# Fitting a minibinder to a hydrogenase maturation protease

The site on this hydrogenase maturation protease posed a problem of mixed chemistry. Its helices and loops placed leucine, valine and methionine beside polar and charged residues. Covering nonpolar groups is generally favorable, whereas taking water away from polar groups costs energy unless they find new partners.

Target sequence: MNNPTPHTCLIGLGSPHGDDQFGWAVVDRLATMELSHVTLTKSEHPVDILGVLDANERVIVVDAAEGLPPDEPIRKLQIANEIDIRFFHETPHRGTHDMGLESVFRLARSLKKPTDHVTLWVGNGEQFEPFSLMSATTQSNSVRCAELIASEVSDA

Starting minibinder, 68 residues: EEILFPVDEEPEAGGFRIRGHREGDTTFYAVHFEDDPTDDPDDPDLLFSINDDGRVRLFPNARIRLPQ

Here is the predicted structure of the unmutated complex.
């Protein structure tokens, strides 16, 4: 009767500046897989998350971060866990005309939108030079992150 | 018609002042990042819309009126 596989919306956040492309690269890799119950979106704007919270049973956000340790360059965070959010360090290179990810989730709460179903995956970025390519390390991490996400959303 | 959402009263909740207005399938939101009752309602810090399909549109320039 009900759909046996919950619909997942995944938003890869990023910009064209070096390793800030991590989330976009994860989306590109996931798009090569056959994930029939997953909607994939690239965005430069964290506010786009506000549009997917009410209608999806699972929301995954993928973004670049700075300062992750070399032996843990990919990290999964639960948005409902305030300790996880407090330790998240957003990249400073996305630009100044948009809200940061923390502020978007605070706004979602003020709007009474659900956030308990949101998972954040972050990958370490090493450089964010304007319009530069991703580093080889971050590119490799994007492939690994996509594989981890695909395993989780396929385990139904 | 303008719909006002209550300011989030939790500590560090941001102190956002949010007004909403629905037109058809789209809801427009005007946000002030500080809870200052003297703020000009026609000059929000952030103006965006969400339609029923989940599409978000930003209006990044200040002084954008909410649509009729």
């Amino acid at each position: 009767m009900n759909n046996p596989t919950p619909h997942t919306c995944l938003i890869g956040l990023g910009s064209p500046h070096g390793d800030d492309q991590f989330g976009w690269a994860v989306v590109d890799r996931l798009a090569t897989m056959e994930l029939s119950h997953v909607t994939l979106t690239k965005s430069e704007h964290p506010v786009d998350i506000l549009g997917v919270l009410d209608a999806n049973e699972r929301v995954i956000v993928v973004d670049a971060a700075e300062g992750l340790p070399p032996d843990e360059p990919i990290r999964k965070l639960q948005i409902a866990n305030e300790i996880d959010i407090r330790f998240f360090h957003e990249t400073p290179h996305r630009g100044t005309h948009d809200m940061g990810l923390e502020s978007v989730f605070r706004l979602a709460r003020s709007l009474k939108k659900p956030t308990d179903h949101v998972t954040l995956w972050v990958g370490n970025g090493e450089q964010f030079e304007p319009f530069s390519l991703m580093s080889a390390t971050t590119q490799s991490n994007s492939v690994r992150c996509a594989e981890l996400i695909a395993s989780e959303v396929s385990d139904a | 018609e303008e719909i006002l959402f209550p300011v989030d009263e939790e500590p560090e909740a941001g102190g956002f002042r949010i007004r909403g207005h629905r037109e058809g399938d789209t809801t427009f939101y005007a946000v002030h990042f500080e809870d200052d009752p003297t703020d000009d309602p026609d000059d929000p810090d952030l103006l965006f819309s969400i339609n029923d399909d989940g599409r978000v549109r930003l209006f990044p320039n200040a002084r954008i009126r909410l649509p009729q």

All structures and outcomes were computed rather than measured, with binding judged from each variant's modelled interface.

The starting binder faced the site with side chains from its β-strands. Each design applied swaps to the parent sequence, the best one up to that point. Residues below belong to the binder unless marked as the target's.

## Design 1

Pro6Glu was predicted to be very harmful. Pro6 lay in a loop with no lasting target contact, yet the variant could not be placed reliably on the target. Proline restricts the backbone, so its loss may have loosened the binder's shape.

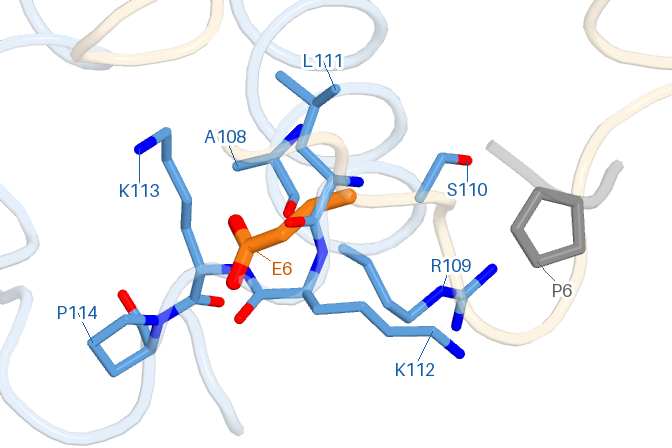
Pro6Glu overlaid on the parent pose near target residues Ala108 to Pro114, with the old side chain gray, the new one orange and the target blue. These views use one predicted model apiece and draw its polar contacts as dashes; the text goes by what most predictions agree on, which may be fewer bonds.

## Design 2

Phe33Trp sharply reduced predicted binding. On strand 4, Phe33 had rested against target Met99; with tryptophan, no clear binding arrangement emerged. Aromatic rings generally suit methionine, but the larger indole perhaps did not fit here.

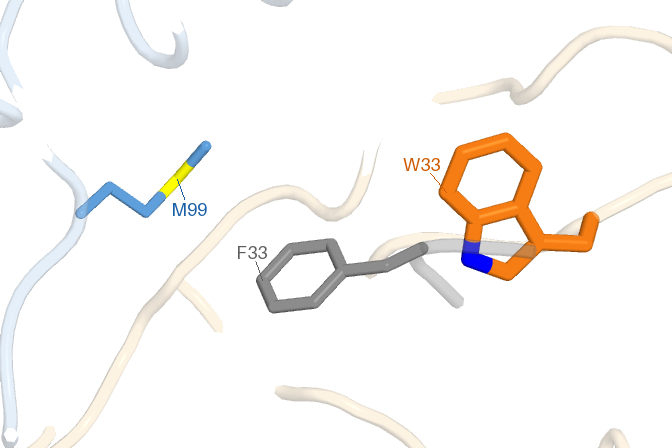
Phe33Trp overlaid on the parent pose beside target Met99.

## Design 3

Glu12Ser and Pro60Asp together had a strongly negative predicted effect. Neither Glu12 on strand 2 nor Pro60 in a loop had consistently touched the target, so contacts did not explain why the modelled complex became uncertain.

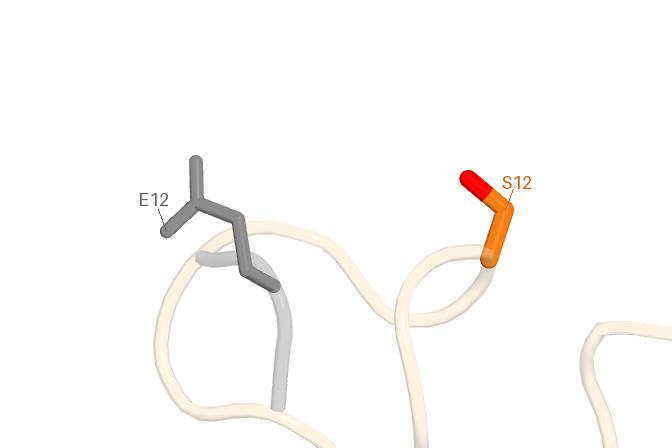
Glu12Ser overlaid on the parent pose, with no target residue close enough to draw.

## Design 4

Val56Ile with Leu66Glu was predicted to be harmful. Val56 on strand 6 had lain against target Val47 and Asp48, while loop residue Leu66 had no regular target partner. The variant's placement was uncertain. Either extra bulk at the interface or a new loop charge could have been responsible.

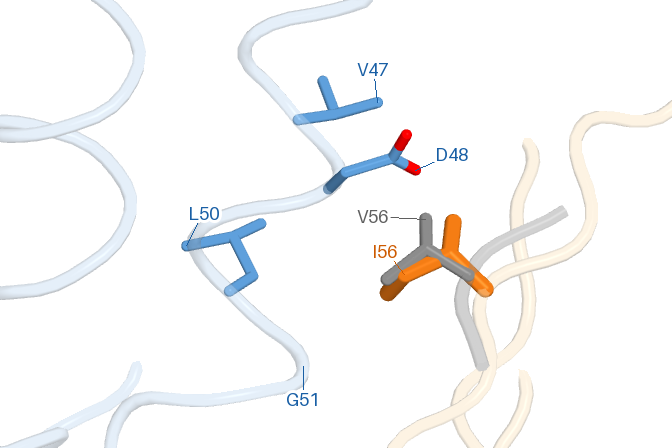
Val56Ile among target Val47, Asp48, Leu50 and Gly51.

## Design 5

With Asp8Leu, Phe16Leu and Leu58Phe, predicted binding was greatly reduced. Phe16 on strand 3 had met target Arg106 and Leu107, Leu58 on strand 6 had met target His45 and Val47, and Asp8 had made no stable contact. No convincing complex remained. Removing one ring and adding another may have spoiled the fit, although no swap was isolated.

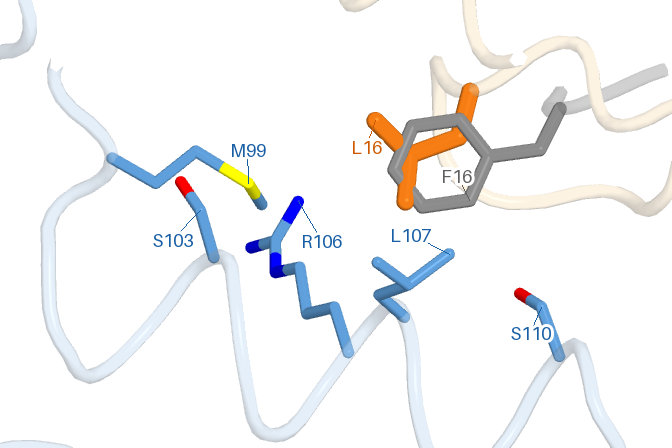
Phe16Leu near target Met99, Arg106 and Leu107.

## Design 6

The predicted effect of Glu12Tyr was strongly negative. Glu12 had no persistent target contact, but replacing it alone left the binder without a reliable position. Its charge might have mattered at longer range, though direct contacts offered no explanation.

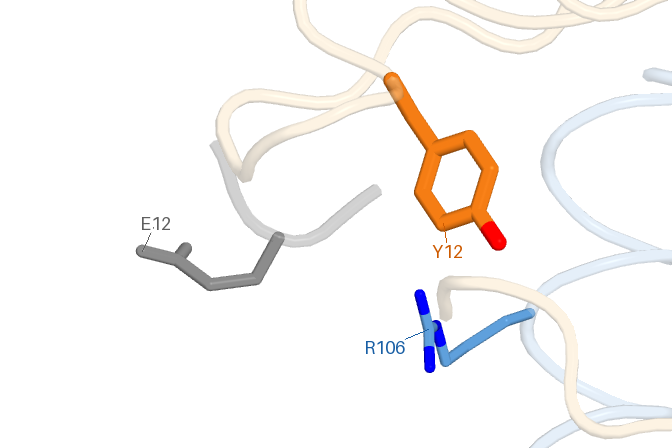
Glu12Tyr overlaid on the parent pose near target Arg106.

## Design 7

Glu10Asp plus Glu12Asp was predicted to be very harmful. Both swaps shortened strand 2 side chains that had not regularly engaged the target, and the complex became uncertain. Charge was conserved, so side-chain length or aspartate's poorer suitability for strands may have mattered.

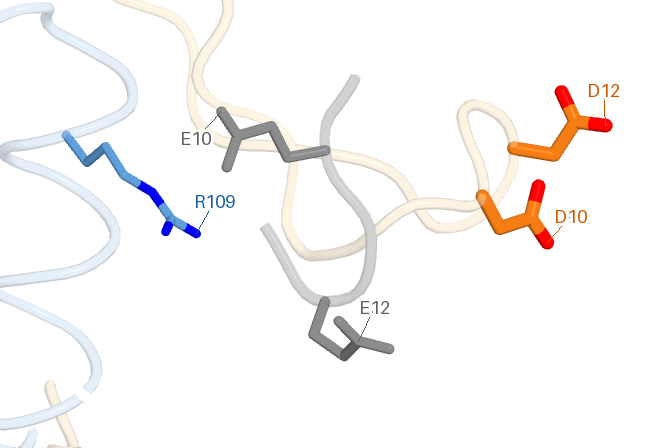
Glu10Asp and Glu12Asp overlaid on the parent pose near target Arg109.

## Design 8

Ile50Glu and Leu58Met reduced predicted binding. Ile50 on strand 5 had pressed against target Leu50, and Leu58 against target His45 and Val47; the variant had no dependable placement. A carboxylate facing leucine was a plausible cost, though the methionine could also have contributed.

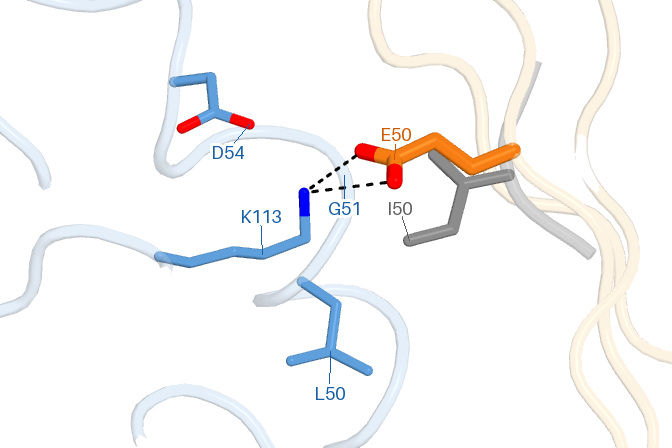
Ile50Glu near target Leu50, Gly51, Asp54 and Lys113.

## Design 9

Leu47Phe was predicted to be harmless but brought no clear gain, and it was not kept. Neither side chain at this strand 5 position held a target contact, which may explain the tolerance. Elsewhere, Phe16 picked up a contact with target Met99.

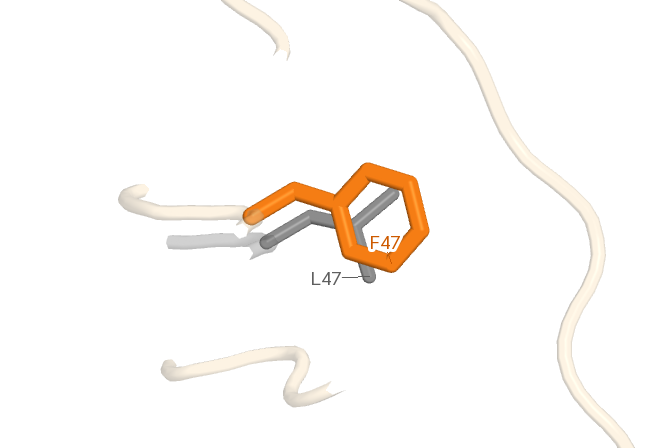
Leu47Phe, with no target residue within drawing distance.

## Design 10

Asn51Asp with Leu58Gln greatly improved predicted binding, and this design became the parent sequence. Position 51 on strand 5 had no regular target partner before or after. Leu58 had touched target His45 and Val47, whereas Gln58 kept only the valine. Elsewhere, Ala13 gained a backbone hydrogen bond to target Ser110, and Ile50 reached target Gly51. The binder may have settled differently on the site, but neither swap could be credited alone.

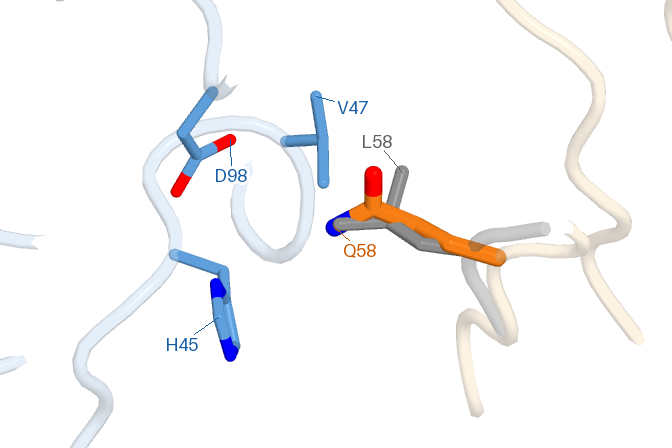
Leu58Gln near target His45, Val47 and Asp98.

## Design 11

After Asp8Glu, Gly20Ile and Asn61Ala, predicted binding was essentially unchanged, and the parent sequence stayed. On strand 3, Ile20 grazed target Leu111, which glycine had not steadily reached. Position 8 on strand 2 and loop position 61 remained without lasting contacts.

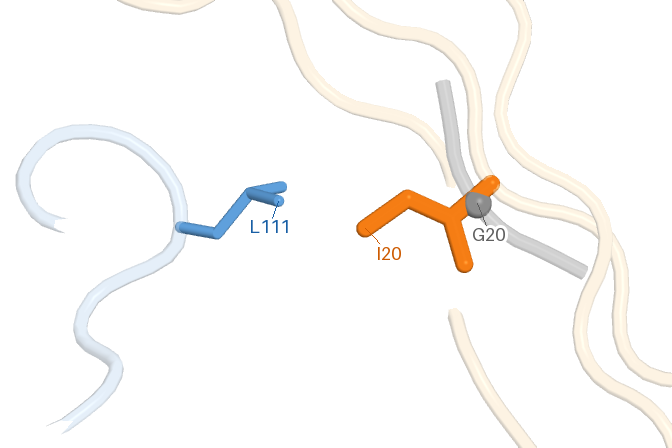
Gly20Ile beside target Leu111.

## Design 12

Gly20Ile, Glu34Leu and Asp53Asn were predicted to be helpful, and all three were carried forward. Ile20 again brushed target Leu111, and Phe48 gained a contact with target Val47. Loop positions 34 and 53 held no target contact in either form. Since Ile20 had also appeared in design 11, the difference presumably lay in the accompanying swaps, which here removed two negative charges.

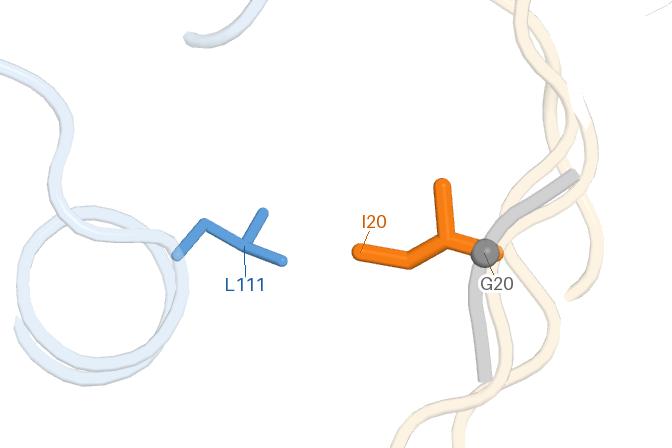
Gly20Ile with target Leu111 alongside.

## Design 13

Combining Gly14Ala, Phe16Met and Phe48Ser had a strongly negative predicted effect. Loop residue Gly14 had made a backbone hydrogen bond to target Arg106. Phe16 had covered target Met99, Arg106 and Leu107, while Phe48 on strand 5 had covered target Val47, Leu50 and Leu107. No reliable complex emerged, plausibly because two central rings were lost at once.

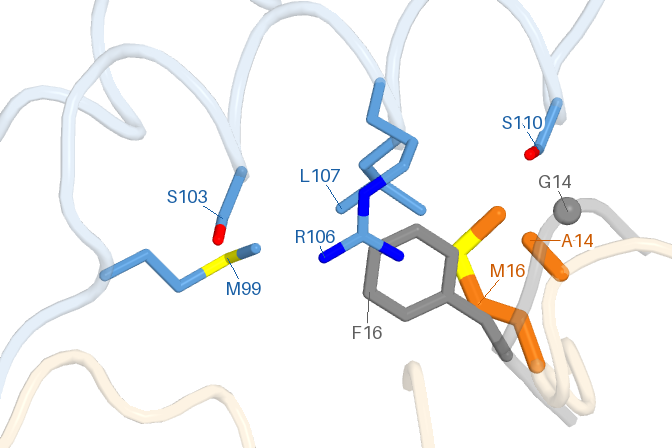
Phe16Met and Gly14Ala overlaid on the parent pose near target Met99, Arg106 and Leu107.

## Design 14

Val31Ala with Phe48Ser severely reduced predicted binding. Val31 on strand 4 had shared target Leu107 with Phe48, and the variant could not be positioned with confidence. The smaller side chains probably left this nonpolar patch poorly covered, though their effects could not be separated.

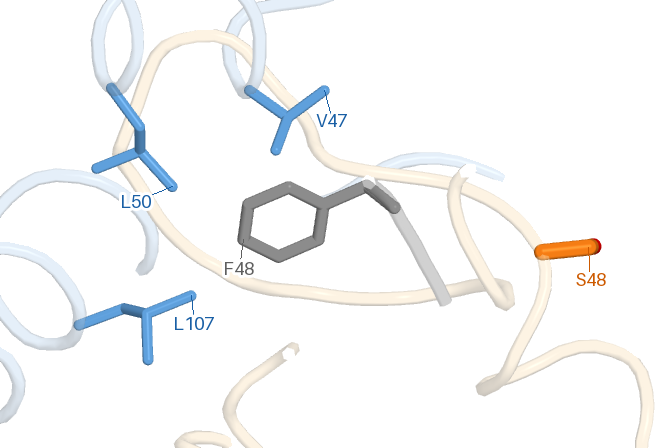
Phe48Ser overlaid on the parent pose near target Val47, Leu50 and Leu107.

## Design 15

Ala13Gln, Ile18Arg and Gly54His were predicted to be harmful. Gln13 kept the backbone hydrogen bond to target Ser110. On strand 3, Arg18 retained isoleucine's contacts with target Ser110 and Leu111 and added hydrogen bonds to that serine, but lost target Leu107. On strand 6, Gly54 had only skimmed target Gly51 and Val52; His54 hydrogen-bonded to the backbone of target Gly51 and touched target Ala55.

Meanwhile, Leu46 lost target Met99, and Phe48 lost target Val47 and Leu107. The new hydrogen bonds apparently did not repay the lost nonpolar packing.

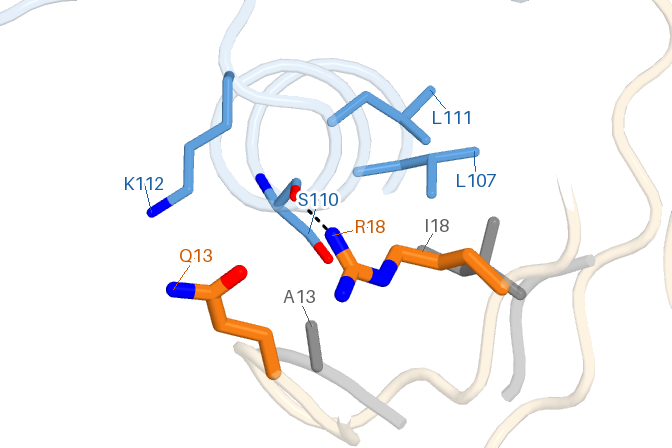
Ile18Arg and Ala13Gln near target Leu107, Ser110, Leu111 and Lys112.

## Design 16

With Gly15Ser, Phe16Asn and Leu46Ile, predicted binding fell steeply. Loop position 15 still had no regular partner. Asn16 gave up the ring's contacts with target Met99, Arg106 and Leu107 and merely grazed target Ser110. On strand 5, Ile46 kept target Met99 but lost target Val47.

The backbone hydrogen bonds of Ala13 and Gly14 also vanished, as did Ile18's contact with target Leu107. Phe16 may have anchored its neighbors, although it was never swapped alone.

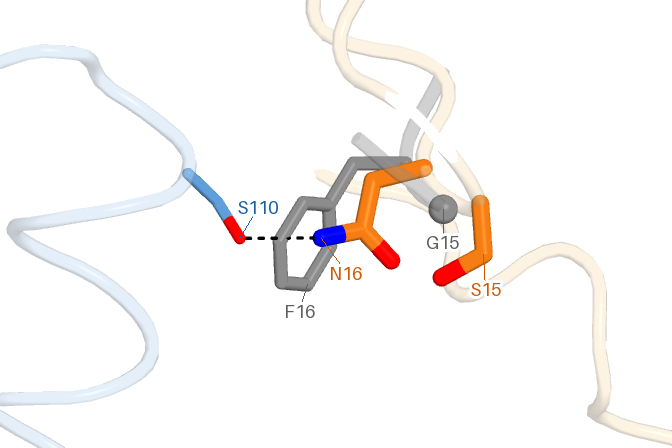
Phe16Asn and Gly15Ser near target Ser110, with the parent binder overlaid on the new pose.

## Design 17

The predicted effect of Pro11Ile was positive, and the swap was kept. Pro11 on strand 2 had made no lasting contact, whereas Ile11 lightly touched target Ser110 and Leu111. Isoleucine also suits strands and supplies the backbone NH that proline lacks, so a more regular strand may have contributed.

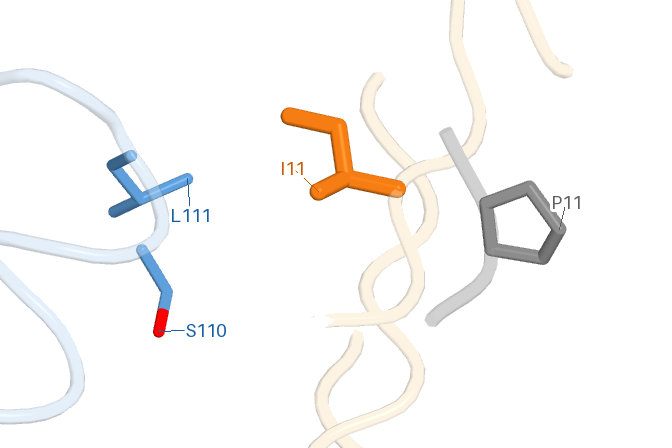
Pro11Ile beside target Ser110 and Leu111.

## What the predictions favored

Design 17 was the best overall, with predicted binding greatly improved over the start. It carried Pro11Ile, Gly20Ile, Glu34Leu, Asn51Asp, Asp53Asn and Leu58Gln, and its interface was modelled with confidence.

Final sequence: EEILFPVDEEIEAGGFRIRIHREGDTTFYAVHFLDDPTDDPDDPDLLFSIDDNGRVRQFPNARIRLPQ

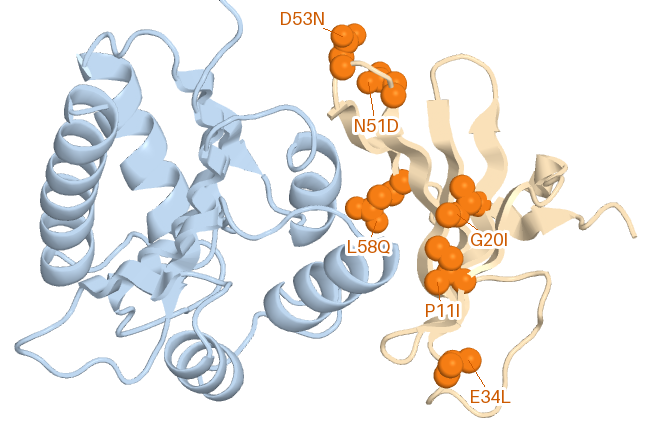
The final complex, with the target pale blue, the binder pale orange and side chains that differ from the start as orange spheres.

The predictions favored a nonpolar binder face built around aromatic Phe16 and Phe48, which joined aliphatic Ile18 and Val31 over target Leu107. Phe16, Phe33 and Leu46 met target Met99, while Ile18 and Tyr29 met target Leu111. Phe48, Ile50 and Val56 covered the patch around target Val47 and Leu50.

Polar groups complemented this face: Gln58 lay against target Val47, and Ala13 and Gly14 made backbone hydrogen bonds to target Ser110 and Arg106, respectively. Isoleucine was preferred to proline at position 11.

The predictions favored keeping Pro6 and Glu12 despite their lack of lasting contacts, and argued against tryptophan at position 33. On the less direct evidence of combined swaps, they also argued against replacing the central rings with smaller side chains, putting charges at positions 18 or 50, and trading nonpolar packing for extra hydrogen bonds.